# Editing a minibinder against a ribonuclease P protein

The target is the ribonuclease P protein component from an unclassified Ignavibacteriota bacterium.

Target sequence: MNSLTPLMVPIKGHDSFKRVLAKGIIVRTDNFLGSFVPNTRKIEPVCFGISIPKRHAKKAVVRNRTKRLVKESLISLAQNEKEKLLTFEEFVLIRTVKLPSHPKLVRLDDVKSEIYALFGKAMMRIG

Starting minibinder: NDDDDDDYDELVDRFLRVAEALERIFRRLSRRASERERERLKEILDEILESILKAMARLFMRQ

In silico complex, binder last:
């Protein structure tokens, strides 16, 4: 196995996001929803998708910042709780409520807290 | 510059509209409910929403 292979990559394929929603374990926090497919074969890389719906953020700068902060939160999880990240071979994360219109008001600590909570809830569902 | 793949954005938007409507109904039911009944209603709501999202996801793939 090549240690230079990335730990996680974006989901590819036209229907891949929908497939993860259809077959994954669905968990929710106050502002996010996640769907998680267990990684029983312990295969890397794991695949992720992020949806920040336009109805929740009209400005692309807000959507793009929020996607970056979710990805940063996943990187933090990979550094601090790698086992939890690798428990799921595919997962998608969706913002379910409105975001502030100013991008600076979307804060990393808030996003990170909810992303960690989603993984915790998903772990509780499998065992 | 915007590489959004929109095939799932419509699914998510539709689901969130259904979820909001259903949450309003459950809030009305909860008004006269005991604490135990409210906890049960919340569990039922979560189960219904998960079932709806999975069904909608499968339906959207068949297009």
């Amino acid at each position: 196995m090549n240690s230079l292979t990335p730990l996680m990559v974006p989901i590819k394929g036209h229907d891949s996001f929908k497939r993860v929603l259809a077959k994954g374990i669905i968990v929710r926090t106050d502002n996010f929803l996640g769907s998680f497919v267990p990684n029983t074969r312990k295969i890397e890389p794991v695949c992720f998708g992020i949806s920040i719906p336009k109805r929740h953020a009209k400005k692309a700068v807000v959507r793009n910042r929020t996607k970056r902060l979710v990805k940063e939160s996943l990187i933090s999880l990979a550094q601090n709780e790698k086992e939890k990240l690798l428990t799921f071979e595919e997962f998608v994360l969706i913002r379910t409520v409105k975001l502030p219109s100013h991008p600076k008001l979307v804060r990393l600590d808030d996003v990170k807290s909810e992303i960690y909570a989603l993984f915790g809830k998903a772990m509780m569902r499998i065992g | 510059n915007d590489d959004d793949d929109d095939d799932y954005d419509e699914l998510v938007d539709r689901f969130l509209r259904v979820a909001e409507a259903l949450e309003r109904i459950f809030r009305r039911l909860s008004r006269r409910a005991s604490e135990r009944e409210r906890e049960r209603l919340k569990e039922i709501l979560d189960e219904i929403l998960e079932s709806i999202l999975k069904a909608m996801a499968r339906l959207f793939m068949r297009q």

Every structure here is modelled, and every gain, loss or tie is a computed estimate rather than a measurement.

## 1. What does asparagine do at position 23?

The first mutant puts asparagine in place of Glu23, which forms a salt bridge from the binder's first helix to the target's Arg28. Predicted affinity is lower, so the starting design remains the baseline. Asparagine only grazes Arg28, and the binder's Asp7 also loses its salt bridge to target Lys18. A shorter, neutral side chain probably cannot stand in for a carboxylate beside this arginine.

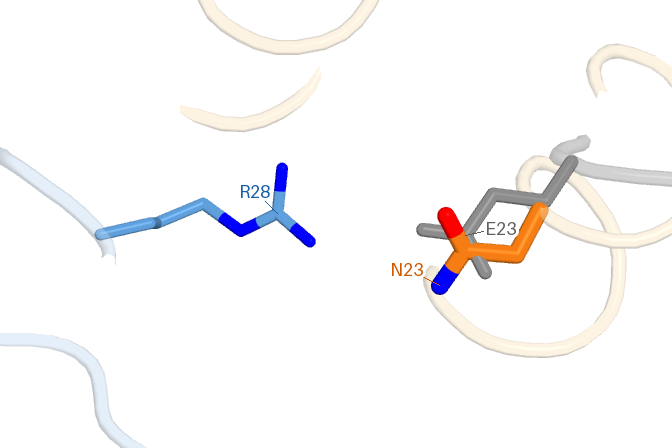
Asparagine (orange) in place of Glu23 (gray), near the target's Arg28 (blue). Dashes in these pictures mark polar contacts in a single prediction; the description keeps to bonds found in a majority of the models.

## 2. How does isoleucine compare with Leu16?

The binder's Leu16 rests against the target's Thr96. With isoleucine in its place, the design is a poorer predicted binder. The new side chain meets target Pro53 and Ile94 instead, and the binder shifts, giving up the Asp7 salt bridge. Isoleucine branches closer to the backbone, which may force a different fit.

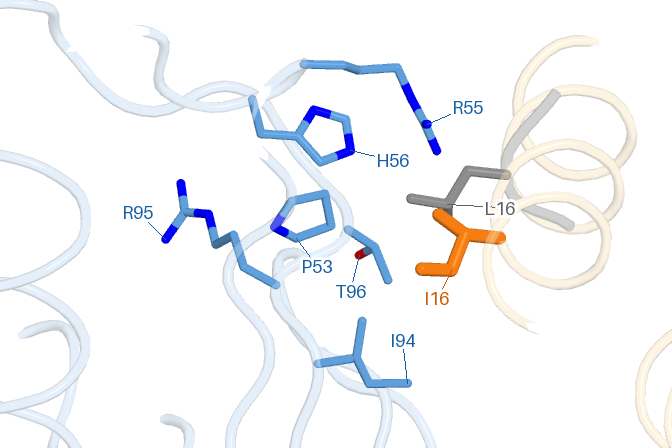
Isoleucine in place of Leu16, with target Pro53, Arg55, His56, Ile94 and Thr96.

## 3. What about a charge at position 16?

Glutamate in place of Leu16 brings an acid to the same spot by the target's Thr96. The edit is computed to be about neutral and is not kept. Glutamate still touches Thr96, and adds a salt bridge to target Arg55 and a hydrogen bond to target His56. These may only repay the cost of drawing a charge out of water.

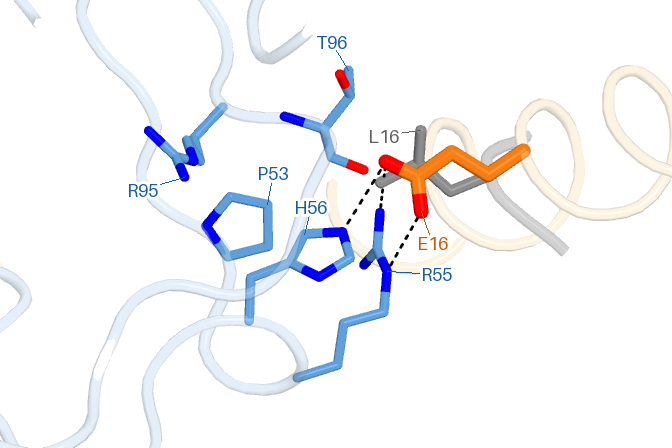
Glutamate in place of Leu16, with target Pro53, Arg55, His56, Arg95 and Thr96.

## 4. What role does the hydroxyl of Tyr8 play?

The binder's Tyr8 lies against the target's Phe17, Lys18 and Ser51, and phenylalanine in its place removes just the hydroxyl. This is computed to be favorable, and Phe8 enters the baseline. The ring keeps its neighbors and also reaches target Leu21 and Ile94. A fully nonpolar ring likely settles more easily into this largely hydrophobic patch.

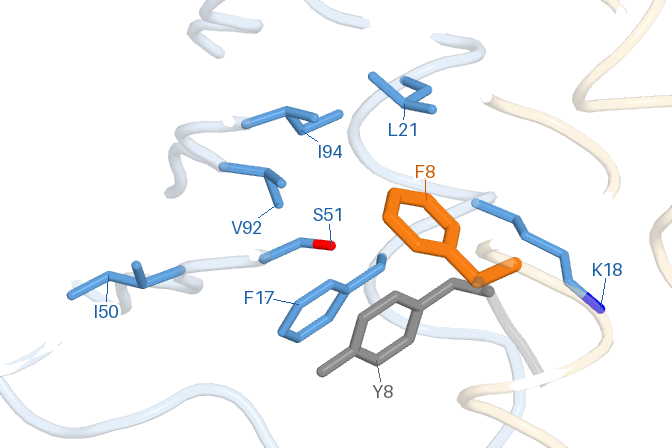
Phenylalanine in place of Tyr8, among target residues including Phe17, Lys18, Leu21, Ser51 and Ile94.

## 5. What happens when the charge at position 14 flips?

Next comes glutamate in place of the binder's Arg14, which has no lasting contact with the target. The edit is predicted to destabilize the complex and is dropped. Glutamate finds no partner either, so the contacts do not explain the result.

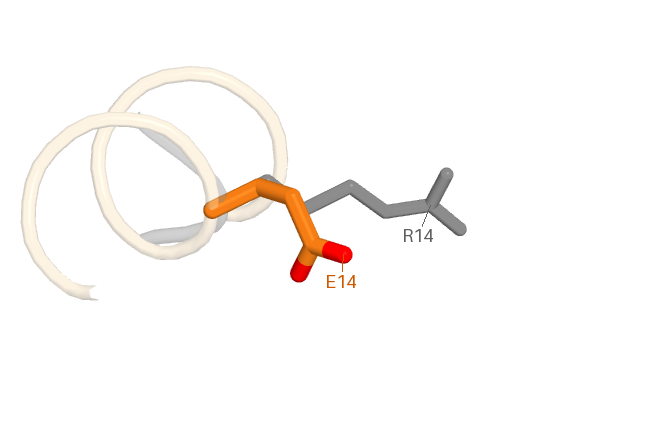
Glutamate in place of Arg14, with no target residue close enough to draw.

## 6. How does tyrosine fare at position 60?

Phe60, on the binder's second helix, leans on the target's Lys18. Tyrosine in its place leaves predicted affinity about level, and the baseline stands. The new ring hardly reaches Lys18, which suggests that this contact contributes little.

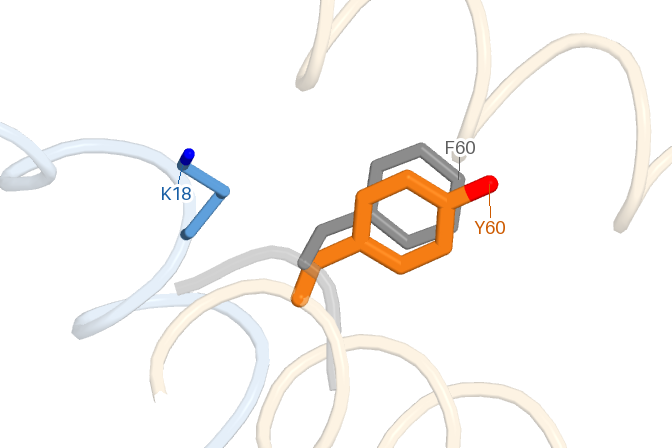
Tyrosine in place of Phe60, near target Lys18.

## 7. Methionine or leucine at position 61?

This mutant has leucine in place of Met61, which nestles against the target's Asp15, Lys18 and Arg19. It is a better predicted binder, and Leu61 is carried forward. Leucine touches the same residues, while the binder's Leu11 now meets Lys18 and its Glu50 hydrogen-bonds to the backbone of target Ile26. Being less flexible than methionine, leucine may cover the carbon stems of these charged side chains at a smaller entropic cost.

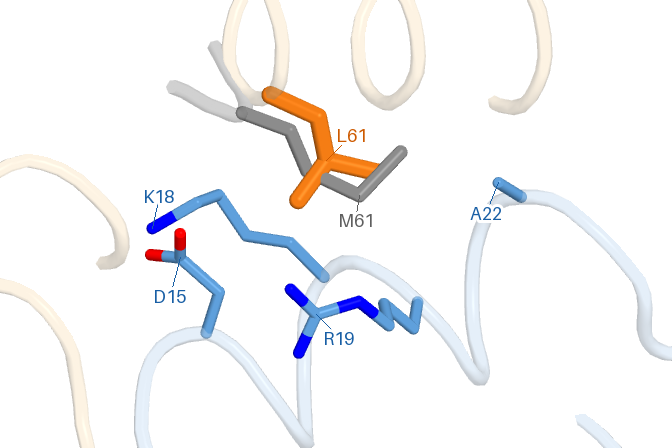
Leucine in place of Met61, with target Asp15, Lys18, Arg19 and Ala22.

## 8. What does a nonpolar residue do at position 58?

The binder's Arg58 makes a hydrogen bond to the backbone of target Ala22. Leucine in place of Arg58 is computed to make little difference and is not adopted. It simply sits against Ala22, so nonpolar contact seems an even trade for the bond.

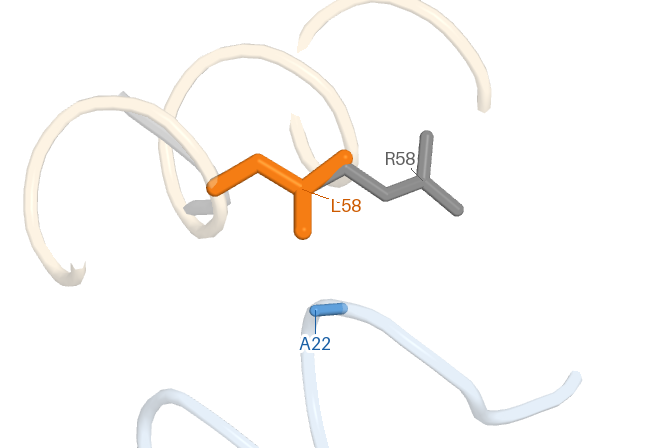
Leucine in place of Arg58, beside target Ala22.

## 9. How does position 61 respond to a polar side chain?

Asparagine in place of Leu61 changes the residue covering the target's Asp15, Lys18 and Arg19. Predicted affinity is far lower, so leucine stays. Asparagine touches only Lys18, and the Leu11 contact and Glu50 backbone bond that arrived with leucine disappear. Despite its charged surroundings, this position appears to need the nonpolar bulk that both leucine and methionine supply.

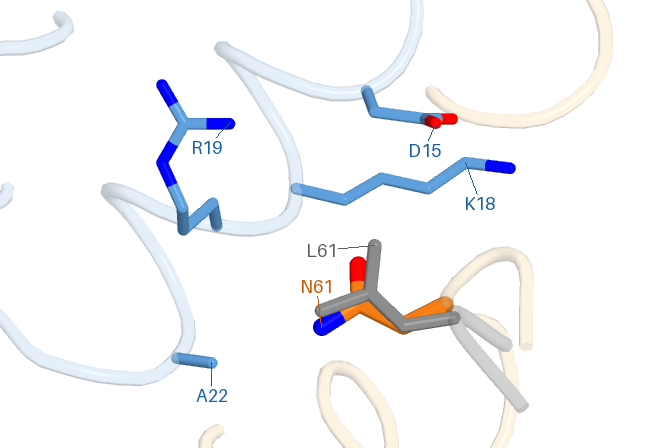
Asparagine in place of Leu61, with target Asp15, Lys18, Arg19 and Ala22.

## 10. What does histidine do at position 53?

The binder's Leu53 sits among the target's Leu21, Ile26 and Leu33. Histidine in its place is computed to be strongly unfavorable and is discarded. The mutant cannot be placed reliably on the target, so its contacts are unknown. A flat, polar ring is plausibly a poor match for this aliphatic cluster.

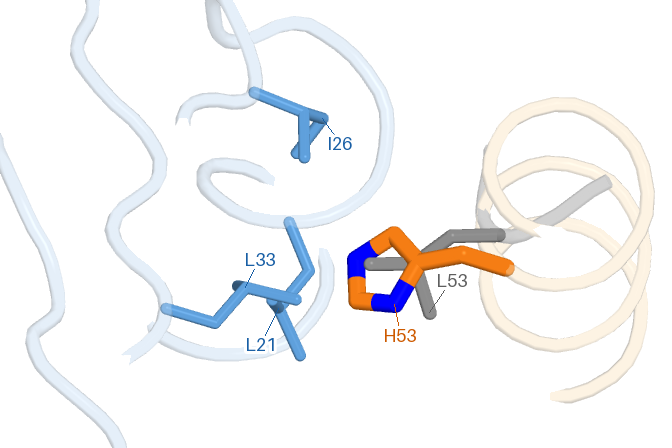
Histidine in place of Leu53, with target Leu21, Ile26 and Leu33.

## 11. Does size matter at position 15?

Leucine in place of the binder's Phe15 shrinks a side chain that presses on target Leu33. The result is a much poorer predicted binder, and Phe15 stays. Leucine loses Leu33 and only brushes target Leu21. Salt bridges rearrange elsewhere, but the new ones apparently cannot make up for the ring's reach.

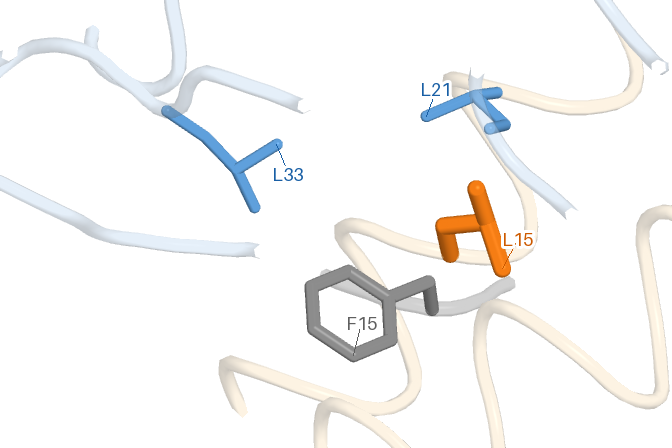
Leucine in place of Phe15, with target Leu21 and Leu33.

## 12. What about an amide at position 58?

Glutamine in place of Arg58 again alters the residue bonded to the backbone of target Ala22. Predicted affinity is essentially unchanged, and the baseline keeps arginine. Like leucine, glutamine touches Ala22 without the hydrogen bond. With charged, polar and nonpolar residues faring alike, this position looks tolerant.

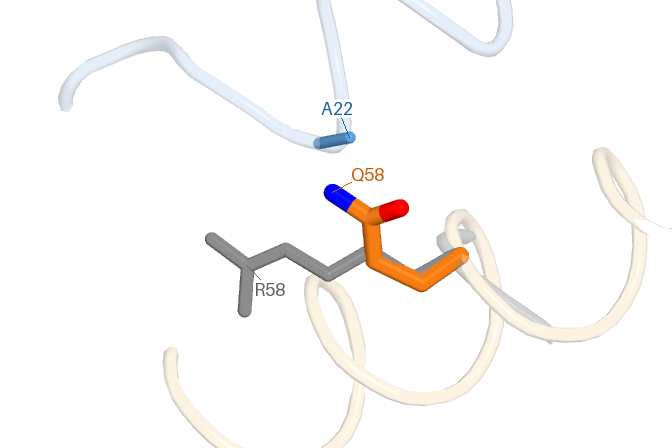
Glutamine in place of Arg58, beside target Ala22.

## 13. Long or short at position 54?

The binder's Lys54 stretches across target Ala22 to hydrogen-bond with the backbone of target Gly24. Serine in place of Lys54 is predicted to destabilize the complex severely and is set aside. Serine bonds to the nearer Ala22 backbone, the binder shifts, and its Glu50 and Arg58 both lose their backbone bonds. Lysine's reach probably helps hold the second helix in position.

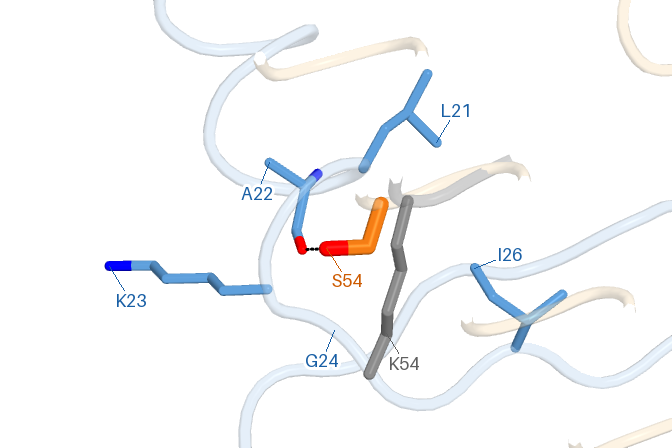
Serine in place of Lys54, with target Leu21, Ala22, Lys23, Gly24 and Ile26.

## 14. What happens when the charge at position 17 flips?

Aspartate in place of Arg17 changes a binder residue that lies close to the target's likewise positive Arg55. The edit is predicted to stabilize the complex, and Asp17 joins the baseline. It forms a salt bridge with Arg55, and the binder's Asp13 gains a backbone hydrogen bond with that residue. Turning repulsion into attraction likely outweighs the packing lost elsewhere, including that between binder Phe8 and target Ile94.

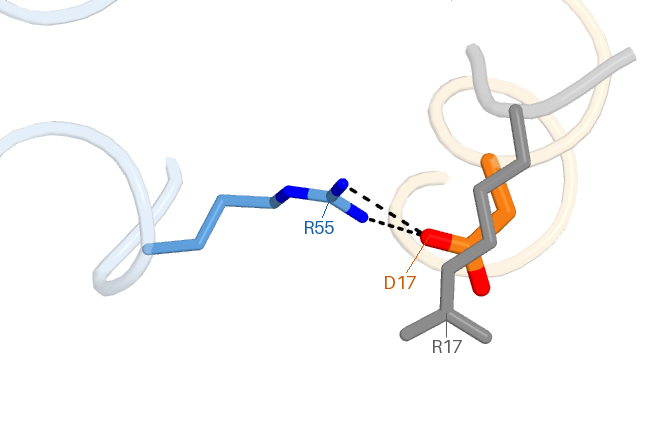
Aspartate in place of Arg17, beside target Arg55.

## 15. Acid or amide at position 50?

The binder's Glu50 lies against target Ile26, bonds to its backbone and forms a salt bridge with target Arg125. With glutamine in its place, predicted affinity is lower, so glutamate stays. Glutamine still touches Ile26, but loses the backbone bond and offers Arg125 only a hydrogen bond. As the shapes are so similar, the carboxylate is probably what counts.

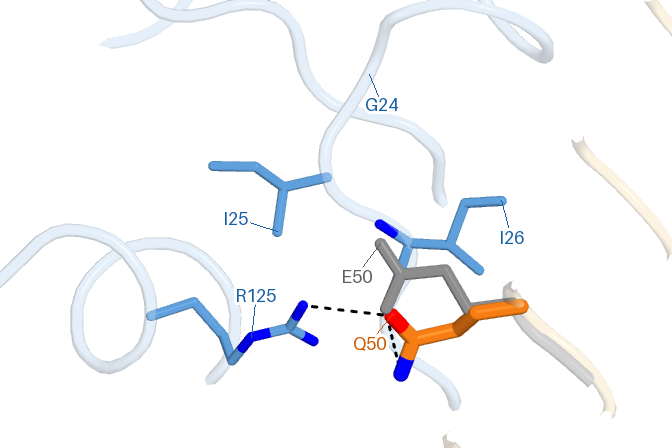
Glutamine in place of Glu50, with target Gly24, Ile25, Ile26 and Arg125.

## 16. What does a longer acid do at position 6?

Glutamate in place of the binder's Asp6 lengthens a residue with no persistent target contact. The computed effect is about neutral, and the edit is not kept. Glutamate also stays clear of the target, and the neighboring Asp7 loses its salt bridge to target Lys18 at no evident cost.

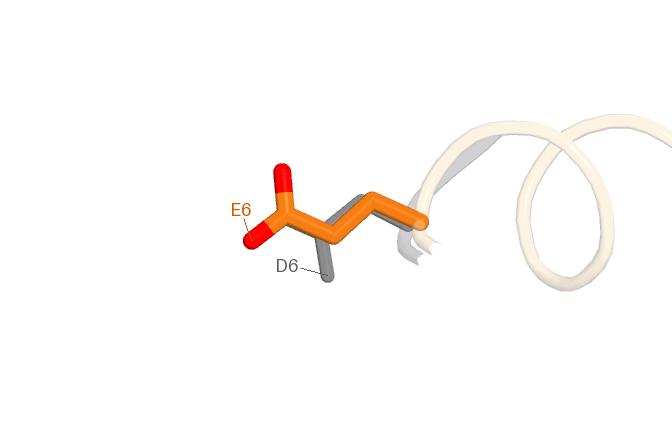
Glutamate in place of Asp6, with no target residue close enough to draw.

## What this target wants from a binder

The best design carries phenylalanine in place of Tyr8, aspartate in place of Arg17 and leucine in place of Met61. It is a far better predicted binder than the starting design, and its interface is modelled with confidence.

Final minibinder: NDDDDDDFDELVDRFLDVAEALERIFRRLSRRASERERERLKEILDEILESILKAMARLFLRQ

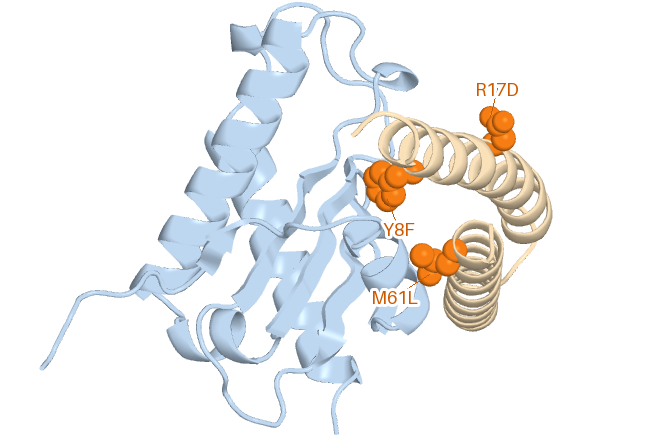
The final complex, with the target in pale blue, the binder in pale orange and the side chains that differ from the start as orange spheres.

The predictions favor a well-filled nonpolar center. The binder's Phe8, Phe15 and Leu53 cover the patch formed by target Phe17, Leu21, Ile26 and Leu33, while its Leu61 lies across target Asp15, Lys18 and Arg19.

Around that center, they favor acids facing the target's arginines: binder Asp17 at Arg55, Glu23 at Arg28 and Glu50 at Arg125. The binder's long Lys54 is also preferred, reaching the backbone of target Gly24. Binder positions 6, 58 and 60 tolerate the edits tried, and position 16 accepts leucine or glutamate.

The predictions argue against polar residues at binder positions 53 and 61, smaller ones at 15 and 54, isoleucine at 16, arginine at 17 and neutral amides at 23 and 50. Nor do they reward negative charge everywhere: glutamate at position 14, where it has no partner on the target, is computed to be unfavorable.